The target is PurS, a subunit of the bacterial enzyme phosphoribosylformylglycinamidine synthase, which takes part in purine synthesis.

Target sequence: MKARIFVTLKGGVLDPQGKAIHHALEGLGFGGVNDVRAGKLIELDLADGTSDEDIDAMCRKLLANTVIENYRIEKVA

The starting design is a helical minibinder of 83 residues: SRERLERLFYYFLDYLRENAGISDSDARELEELYSYLDDDDTDEEVYLFIYYIVYDAAWGRMSAEELQELIRLMNEALEEVRQ

The predicted pose of the binder on its target:
């Protein structure tokens, strides 16, 4: 089975990569970009029958840092 | 203060050199990211920005145990910043 983990920064956390990307886009002539926020997609290839609780524990223990990040789990058939 | 926060940034940058094997080129990229902070950002916003830079750079370059120790250190410093 496969799962997709969407990891994003919490509101109120400044995004260093977003600032760098925004600066670069302005330098390339894309001055109409108002803000940039970047996140991570982590794709897991899991043993069949892996529980939702185990996937969530992977996120809380390693894949996301909940001090600064939110995560969303999407299971793919 | 901003001076204390800058010292924390360089403390964690050195930590990454010693424990995550980041190159001098990697370190300069992190310094460039740090340079995007504004003078009027709050101490907590500045520290959480540093936190993210260091965490993201460490991710995938350390064992899970090493990363958890780094996170513990960063969380301790966050408590001090919030006081």
């Amino acid at each position: 089975m496969k799962a997709r983990i969407f990891v994003t920064l919490k509101g109120g956390v400044l995004d260093p990569q977003g600032k760098a990307i925004h600066h670069a886009l302005e330098g390339l002539g894309f001055g109409g970009v108002n803000d940039v926020r970047a996140g991570k997609l982590i794709e897991l290839d899991l043993a069949d029958g892996t529980s939702d609780e185990d996937i969530d524990a992977m996120c809380r223990k390693l894949l996301a840092n909940t001090v600064i990040e939110n995560y969303r789990i999407e299971k793919v058939a | 203060s901003r001076e204390r926060l800058e010292r924390l940034f360089y403390y964690f940058l050195d930590y990454l050199r010693e424990n995550a094997g980041i190159s001098d080129s990697d370190a300069r990229e992190l310094e460039e990211l740090y340079s995007y902070l504004d003078d009027d950002d709050t101490d907590e916003e500045v520290y959480l920005f540093i936190y993210y830079i260091v965490y993201d750079a460490a991710w995938g370059r350390m064992s899970a145990e090493e990363l958890q120790e780094l996170i513990r250190l960063m969380n301790e410093a966050l408590e001090e910043v919030r006081q």

The site on the target spans two main stretches. One runs from the loop residues V13 and L14 into a helix bearing P16, Q17, K19, A20 and H23. The other runs from K61 to E69, with polar N65 beside hydrophobic V67 and I68. Strand residues, including L9 and I42, complete the surface.

At the start, the binder's L33, Y36, F49 and I53 meet the first stretch, and its Y51, Y55 and Q68 meet the second. Its Y52 spans both, while its W59 rests on target I42.

Nothing here is measured in a lab: the structures are predicted, and each effect is judged from the computed interface. Every round mutates the baseline, meaning the best binder so far, and is compared with it.

Q: Does binding rise after Y51→F/D56→G?

A: No, it is predicted to fall sharply. In the baseline, binder Y51 on helix 3 hydrogen-bonds to target N65 and lies against V67 and I68, while binder D56 has no steady partner. The mutant cannot be placed reliably on the target. Phenylalanine lacks tyrosine's hydroxyl and glycine tends to loosen a helix, so either could be responsible.

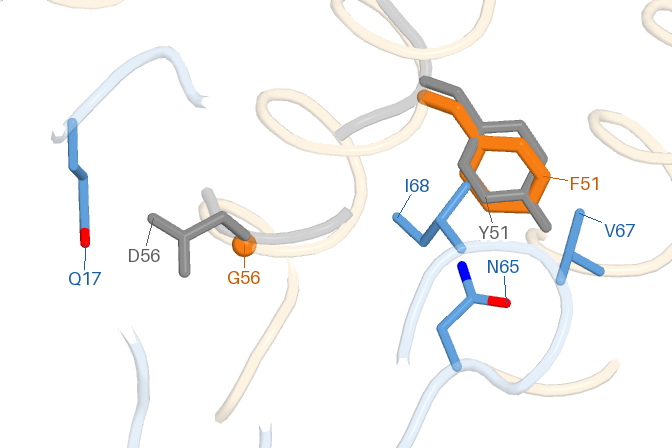
Y51→F/D56→G, with old side chains in gray, new ones in orange, and target Q17, N65, V67 and I68 in blue. Each close-up shows one of several predicted models, with close polar atoms joined by dashes; the text counts only contacts that most of the models share.

Q: What does L37→I/E45→N/Y55→N do to target engagement?

A: Engagement is predicted to weaken. Binder L37, in a loop, and E45, on helix 3, only graze target L14, whereas binder Y55 leans on target N65. Losing that broad ring is a plausible cost, but no dependable complex emerges, and the three effects cannot be separated.

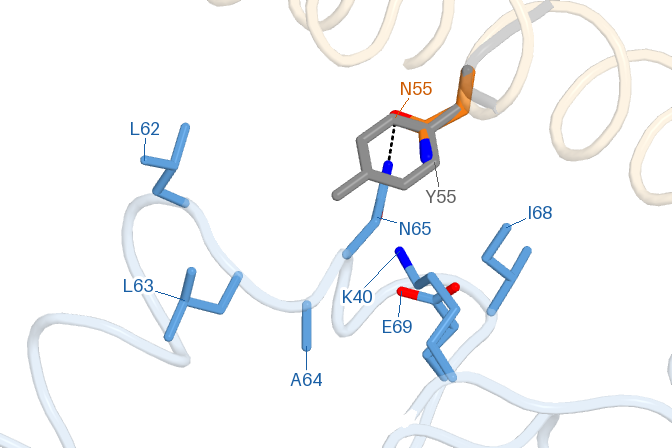
Y55→N, shown with target residues including L62, N65 and I68.

Q: Will the target be bound less tightly after Y36→L/F49→A/Y55→H?

A: No, more tightly in the prediction, and this becomes the baseline. On helix 2, binder L36 keeps target K19 and A20 but gives up H23. On helix 3, binder A49 keeps target L14 and P16 but gives up K19, and binder H55 still meets target N65. Binder L33 also gains target Q17. Smaller side chains may let the helices settle closer, though no single mutation can take the credit.

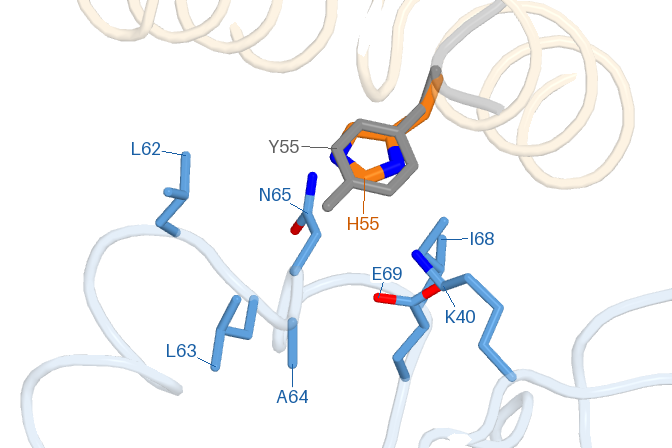
Y55→H amid target K40, L62 to N65, I68 and E69.

Q: Does Y51→W/L78→W raise binding?

A: No, computed binding drops steeply, and the binder's placement becomes uncertain. Tryptophan replaces both the tyrosine bonded to target N65 and a helix 4 leucine that brushes target V67. Two large rings so near V67 may crowd the interface.

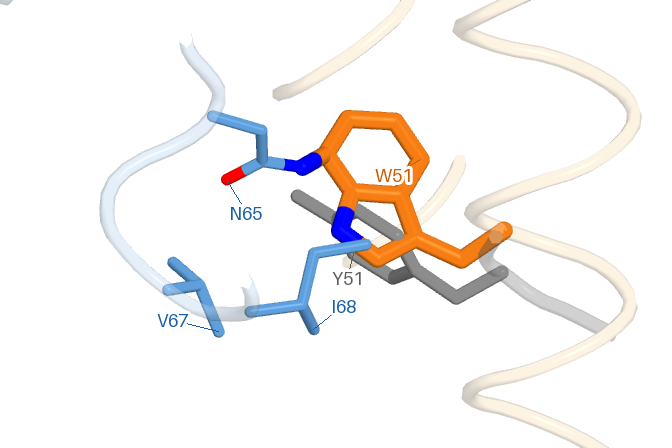
Y51→W beside target N65, V67 and I68.

Q: How does Y51→M alone affect engagement?

A: Modelled engagement is weaker. Methionine still covers target V67 and I68, and binder L48 picks up target I68, but both the hydrogen bond and the packing with target N65 disappear. This suggests that hydrophobic contact is only part of the tyrosine's job.

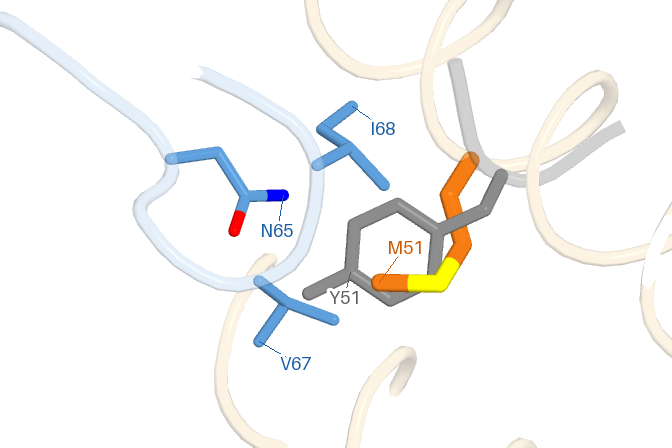
Y51→M with target N65, V67 and I68.

Q: Is the target held less tightly after D56→P?

A: Yes, far less tightly by prediction, with no trustworthy arrangement of the pair. Binder D56 has only a faint contact with target Q17, so the likelier problem is the backbone. Proline cannot donate the backbone hydrogen bond a helix needs, and it may distort helix 3.

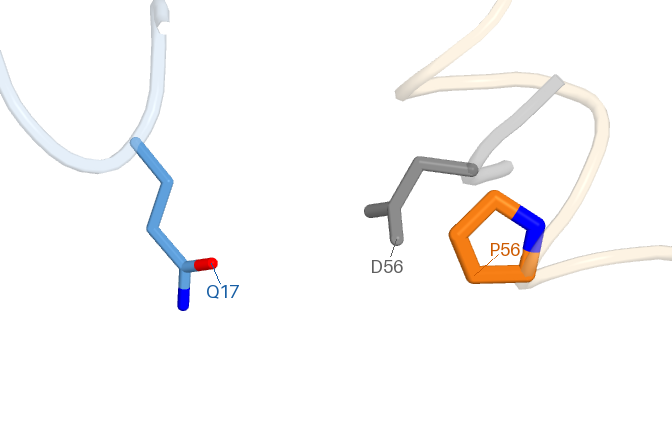
D56→P near target Q17.

Q: Does binding improve with L33→G?

A: No, it is expected to fall a long way. Binder L33 on helix 2 sits against target P16 and Q17, and without it the model finds no convincing fit. Glycine removes the hydrophobic side chain and makes the helix more flexible, either of which could matter.

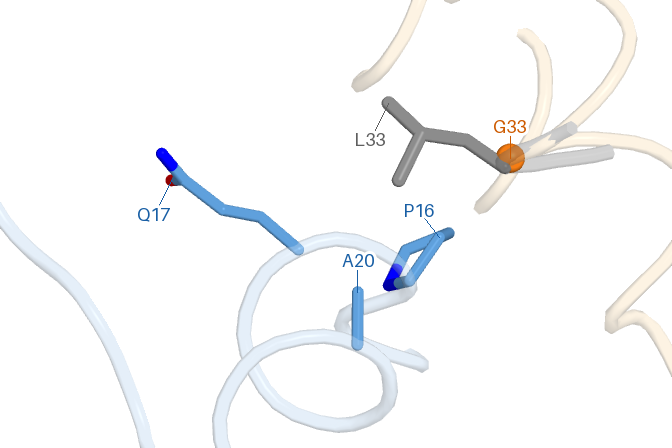
L33→G with target P16, Q17 and A20.

Q: What follows for engagement from H55→Y?

A: Predicted engagement is stronger, and the restored tyrosine joins the baseline. Histidine meets target N65, whereas the larger ring also reaches target I68, which seems to outweigh binder Y52 losing target P16. The earlier gain from Y36→L/F49→A/Y55→H therefore probably comes from one or both of the first two mutations.

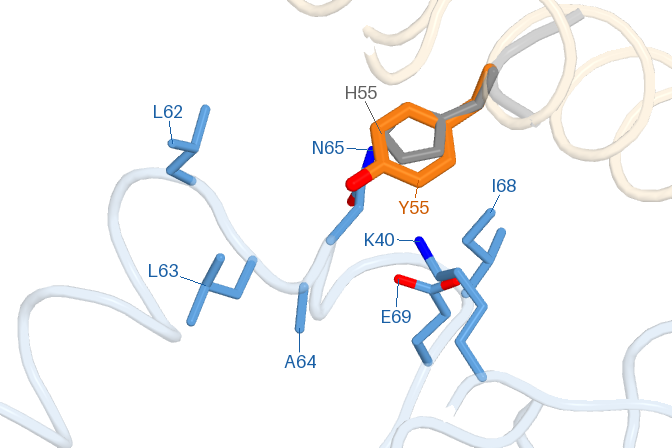
H55→Y among target residues including N65 and I68.

Q: Will L48→V loosen the hold on the target?

A: Yes, the computed hold is much looser, and no clear binding position remains. Binder L48 on helix 3 only skims target V13 and I68, so its contacts hardly explain a loss this large. Valine is shorter and branches next to the backbone, which may disturb the helix or its packing.

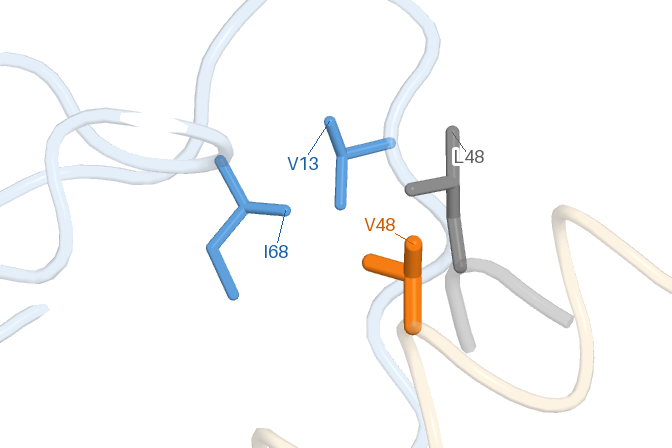
L48→V with target V13 and I68.

Q: Does binding go up after L48→V/Y55→H/Q68→K?

A: No, predicted binding goes far down, leaving the complex ill-defined. The first two mutations each install a residue already disfavored in a single comparison. Binder Q68 on helix 4 hydrogen-bonds to the backbone of target K61, and a lysine there might repel that residue, but its own effect is hidden by the others.

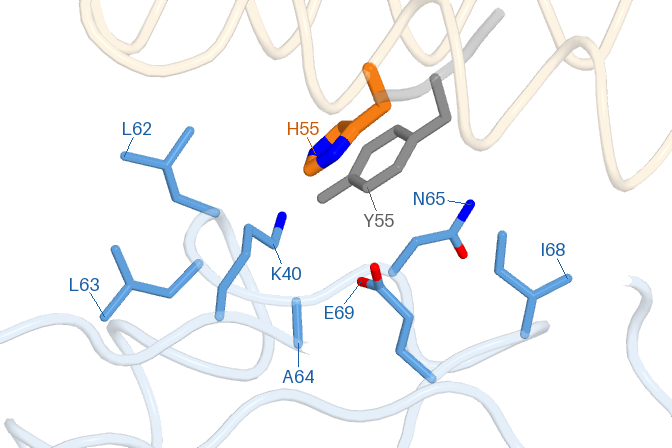
Y55→H, with target N65, I68 and their neighbors.

Q: What is the consequence of L78→F for engagement?

A: Much weaker engagement is predicted, and the binder is no longer placed with confidence. Binder L78 makes only glancing contact with target V67, so the ring may be too bulky either there or within the binder's own fold. L78→W could likewise contribute to the earlier loss with Y51→W.

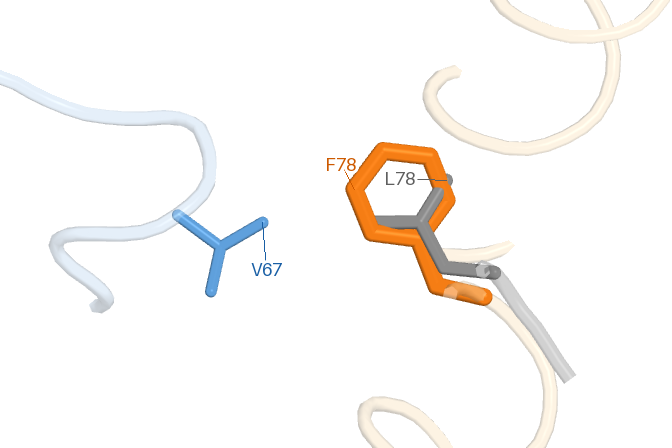
L78→F next to target V67.

Q: Will the target be bound less tightly after N75→M?

A: Yes, far less tightly in the model. On helix 4, methionine turns a marginal contact with target V67 into a full one. Binder Y52 regains target P16, while binder Y55 loses target I68. These shifts do not clearly account for so large a drop, but they show that added hydrophobic contact need not help.

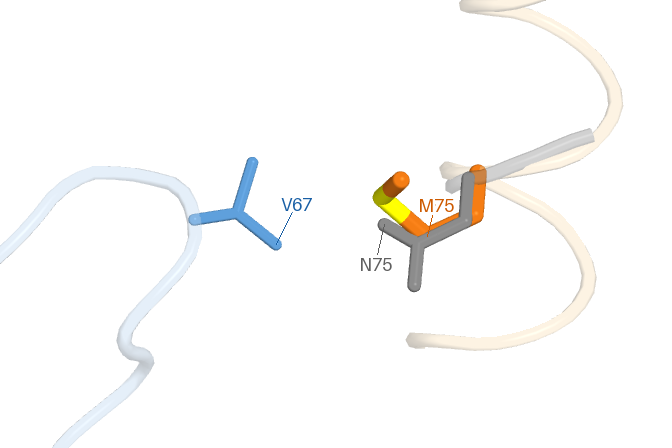
N75→M next to target V67.

Q: Does L36→G/L48→I/A49→S increase binding?

A: No, modelled binding decreases greatly, with no reliable complex to inspect. Glycine removes the side chain covering target K19 and A20, serine brings a polar group to hydrophobic target L14, and isoleucine branches near the backbone at binder position 48, as valine does. Any of these could contribute.

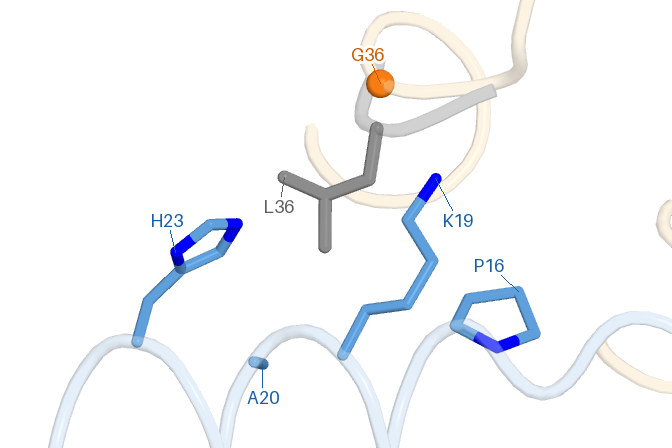
L36→G with target P16, K19, A20 and H23.

Q: How does engagement respond to E32→Y/D41→Y?

A: It is predicted to strengthen, and both tyrosines enter the baseline. In a binder loop, Y41 keeps the aspartate's contact with target L14 and adds a hydrogen bond to target K19. On helix 2, binder Y32 lightly brushes target A20 and H23, where glutamate has no lasting contact. A ring tipped with a hydroxyl suits this mix of hydrophobic and polar surface, although neither mutation is tested alone.

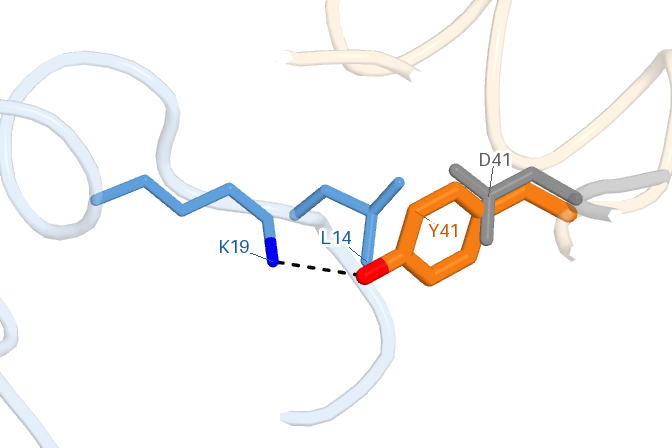
D41→Y with target L14 and K19.

Q: Does A49→I/Y52→V weaken the grip on the target?

A: Yes, the predicted grip is weaker. Binder I49 meets target L14 and P16 just as alanine does, and binder V52, also on helix 3, keeps target L9 and I68 while adding P16. Elsewhere, binder W59 loses a hydrogen bond to the backbone of target L62, and binder D56 approaches target E69, another negative charge. This round alone cannot show which mutation is costly.

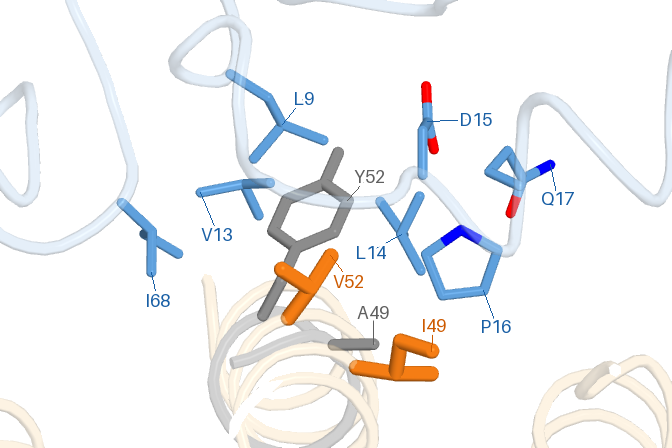
A49→I/Y52→V with target residues including L9, L14, P16 and I68.

Q: Does binding rise with L48→M/Y52→K/I53→F?

A: No, computed binding falls heavily. Binder M48 now lies against target V67 and I68, and binder F53 stays on target P16. Binder K52 retains target L9 and I68, but brings a charge to these hydrophobic residues, a likely penalty. Binder Y55 trades target I68 for a hydrogen bond to the L62 backbone, binder Y32 settles on target A20, and binder D56 nears target E69. With so much moving, the cause stays open.

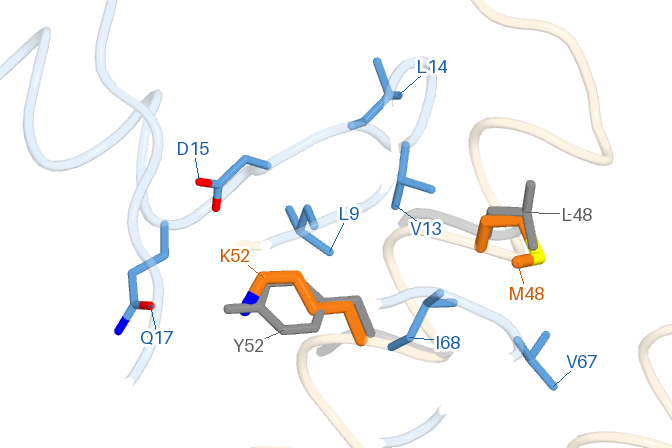
L48→M/Y52→K with target residues including L9, V13, V67 and I68.

Q: What does L37→F mean for engagement?

A: Weaker engagement is expected. This binder loop residue extends its reach from target P16 to L14 and K19 as well, and binder Y52 gains target P16. However, binder Y41 loses its hydrogen bond to target K19, binder A49 leaves target P16, and binder Y55 leaves target I68. The ring appears to gain its contacts at the expense of more useful ones.

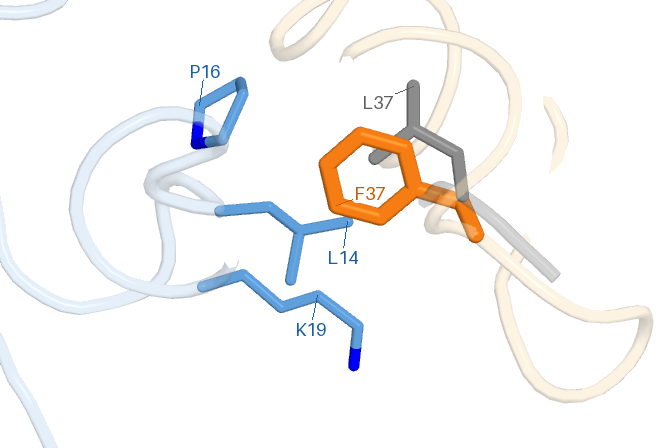
L37→F with target L14, P16 and K19.

Q: Will the target be held less tightly after Y52→V alone?

A: No, it is predicted to be held more tightly, and valine joins the baseline. It keeps target L9 and I68 and adds P16, suggesting that a compact hydrophobic side chain fits well here. Binder W59 now rests against target L62, giving up its backbone hydrogen bond there and its contact with target I42, and binder D56 again nears target E69. Because A49→I/Y52→V loses against the same baseline, A49→I is the likely culprit in that pair.

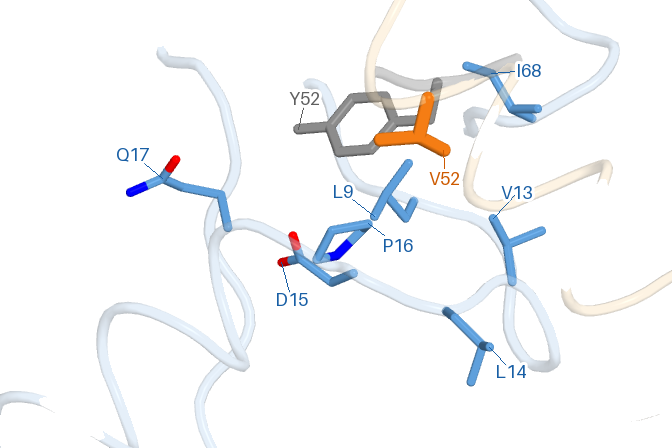
Y52→V with target L9, P16, I68 and nearby residues.

Q: Does binding increase after Y41→E/Y51→W?

A: No, the prediction is a large decrease. Binder E41 keeps target L14 but loses K19 despite their opposite charges, and binder W51 keeps target V67 and I68 but loses N65. Binder L37 gains target P16, and binder W59 returns to its previous contacts. Each mutation removes a tyrosine's hydrogen bond, which plausibly explains the loss, though their shares are unknown.

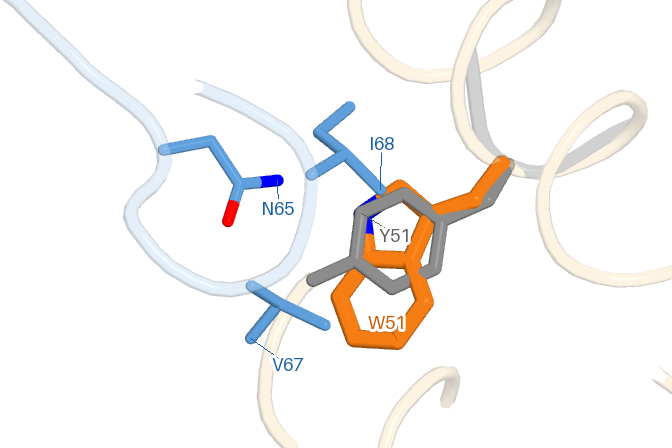
Y51→W against target N65, V67 and I68.

The best design overall carries E32→Y/Y36→L/D41→Y/F49→A/Y52→V. It is predicted to bind far better than the starting design, and its interface is modelled with confidence.

Final sequence: SRERLERLFYYFLDYLRENAGISDSDARELEYLYSLLDDDYTDEEVYLAIYVIVYDAAWGRMSAEELQELIRLMNEALEEVRQ

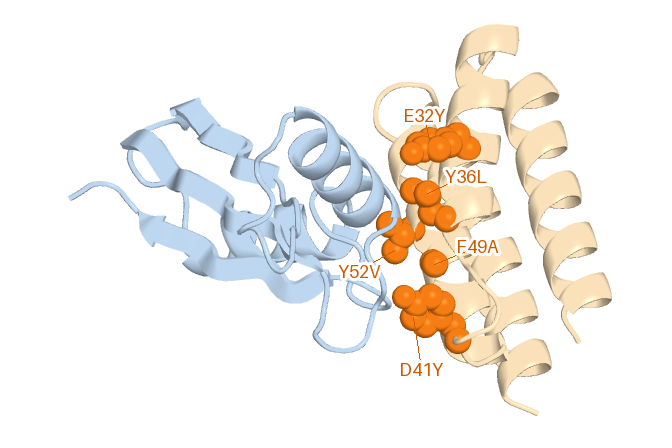
The final complex, with the target in pale blue, the binder in pale orange, and side chains that differ from the start as orange spheres.

For this target, the predictions favor tyrosine where polar and hydrophobic surfaces adjoin. Binder Y51 hydrogen-bonds to target N65 while covering V67 and I68, binder Y55 spans target N65 and I68, and binder Y41, introduced together with Y32, joins target L14 and K19. The best design also keeps binder Q68 bonded to the backbone of target K61 and binder W59 against target L62 and L63, though neither is tested on its own.

Around target L14, P16 and A20, the predictions favor small to medium hydrophobic side chains: the binder's L33, L36, A49, V52 and I53. Extra bulk at binder positions 37 and 49 is disfavored, even when the new side chain keeps or adds contacts.

They also favor leaving binder L48, N75 and L78 as they are, since the single mutation tried at each is very costly despite light contact with the target. The things to avoid appear to be glycine or proline in the interface helices, the loss of the tyrosine hydrogen bonds to target N65 and K19 and, less certainly, a charge facing target L9 and I68.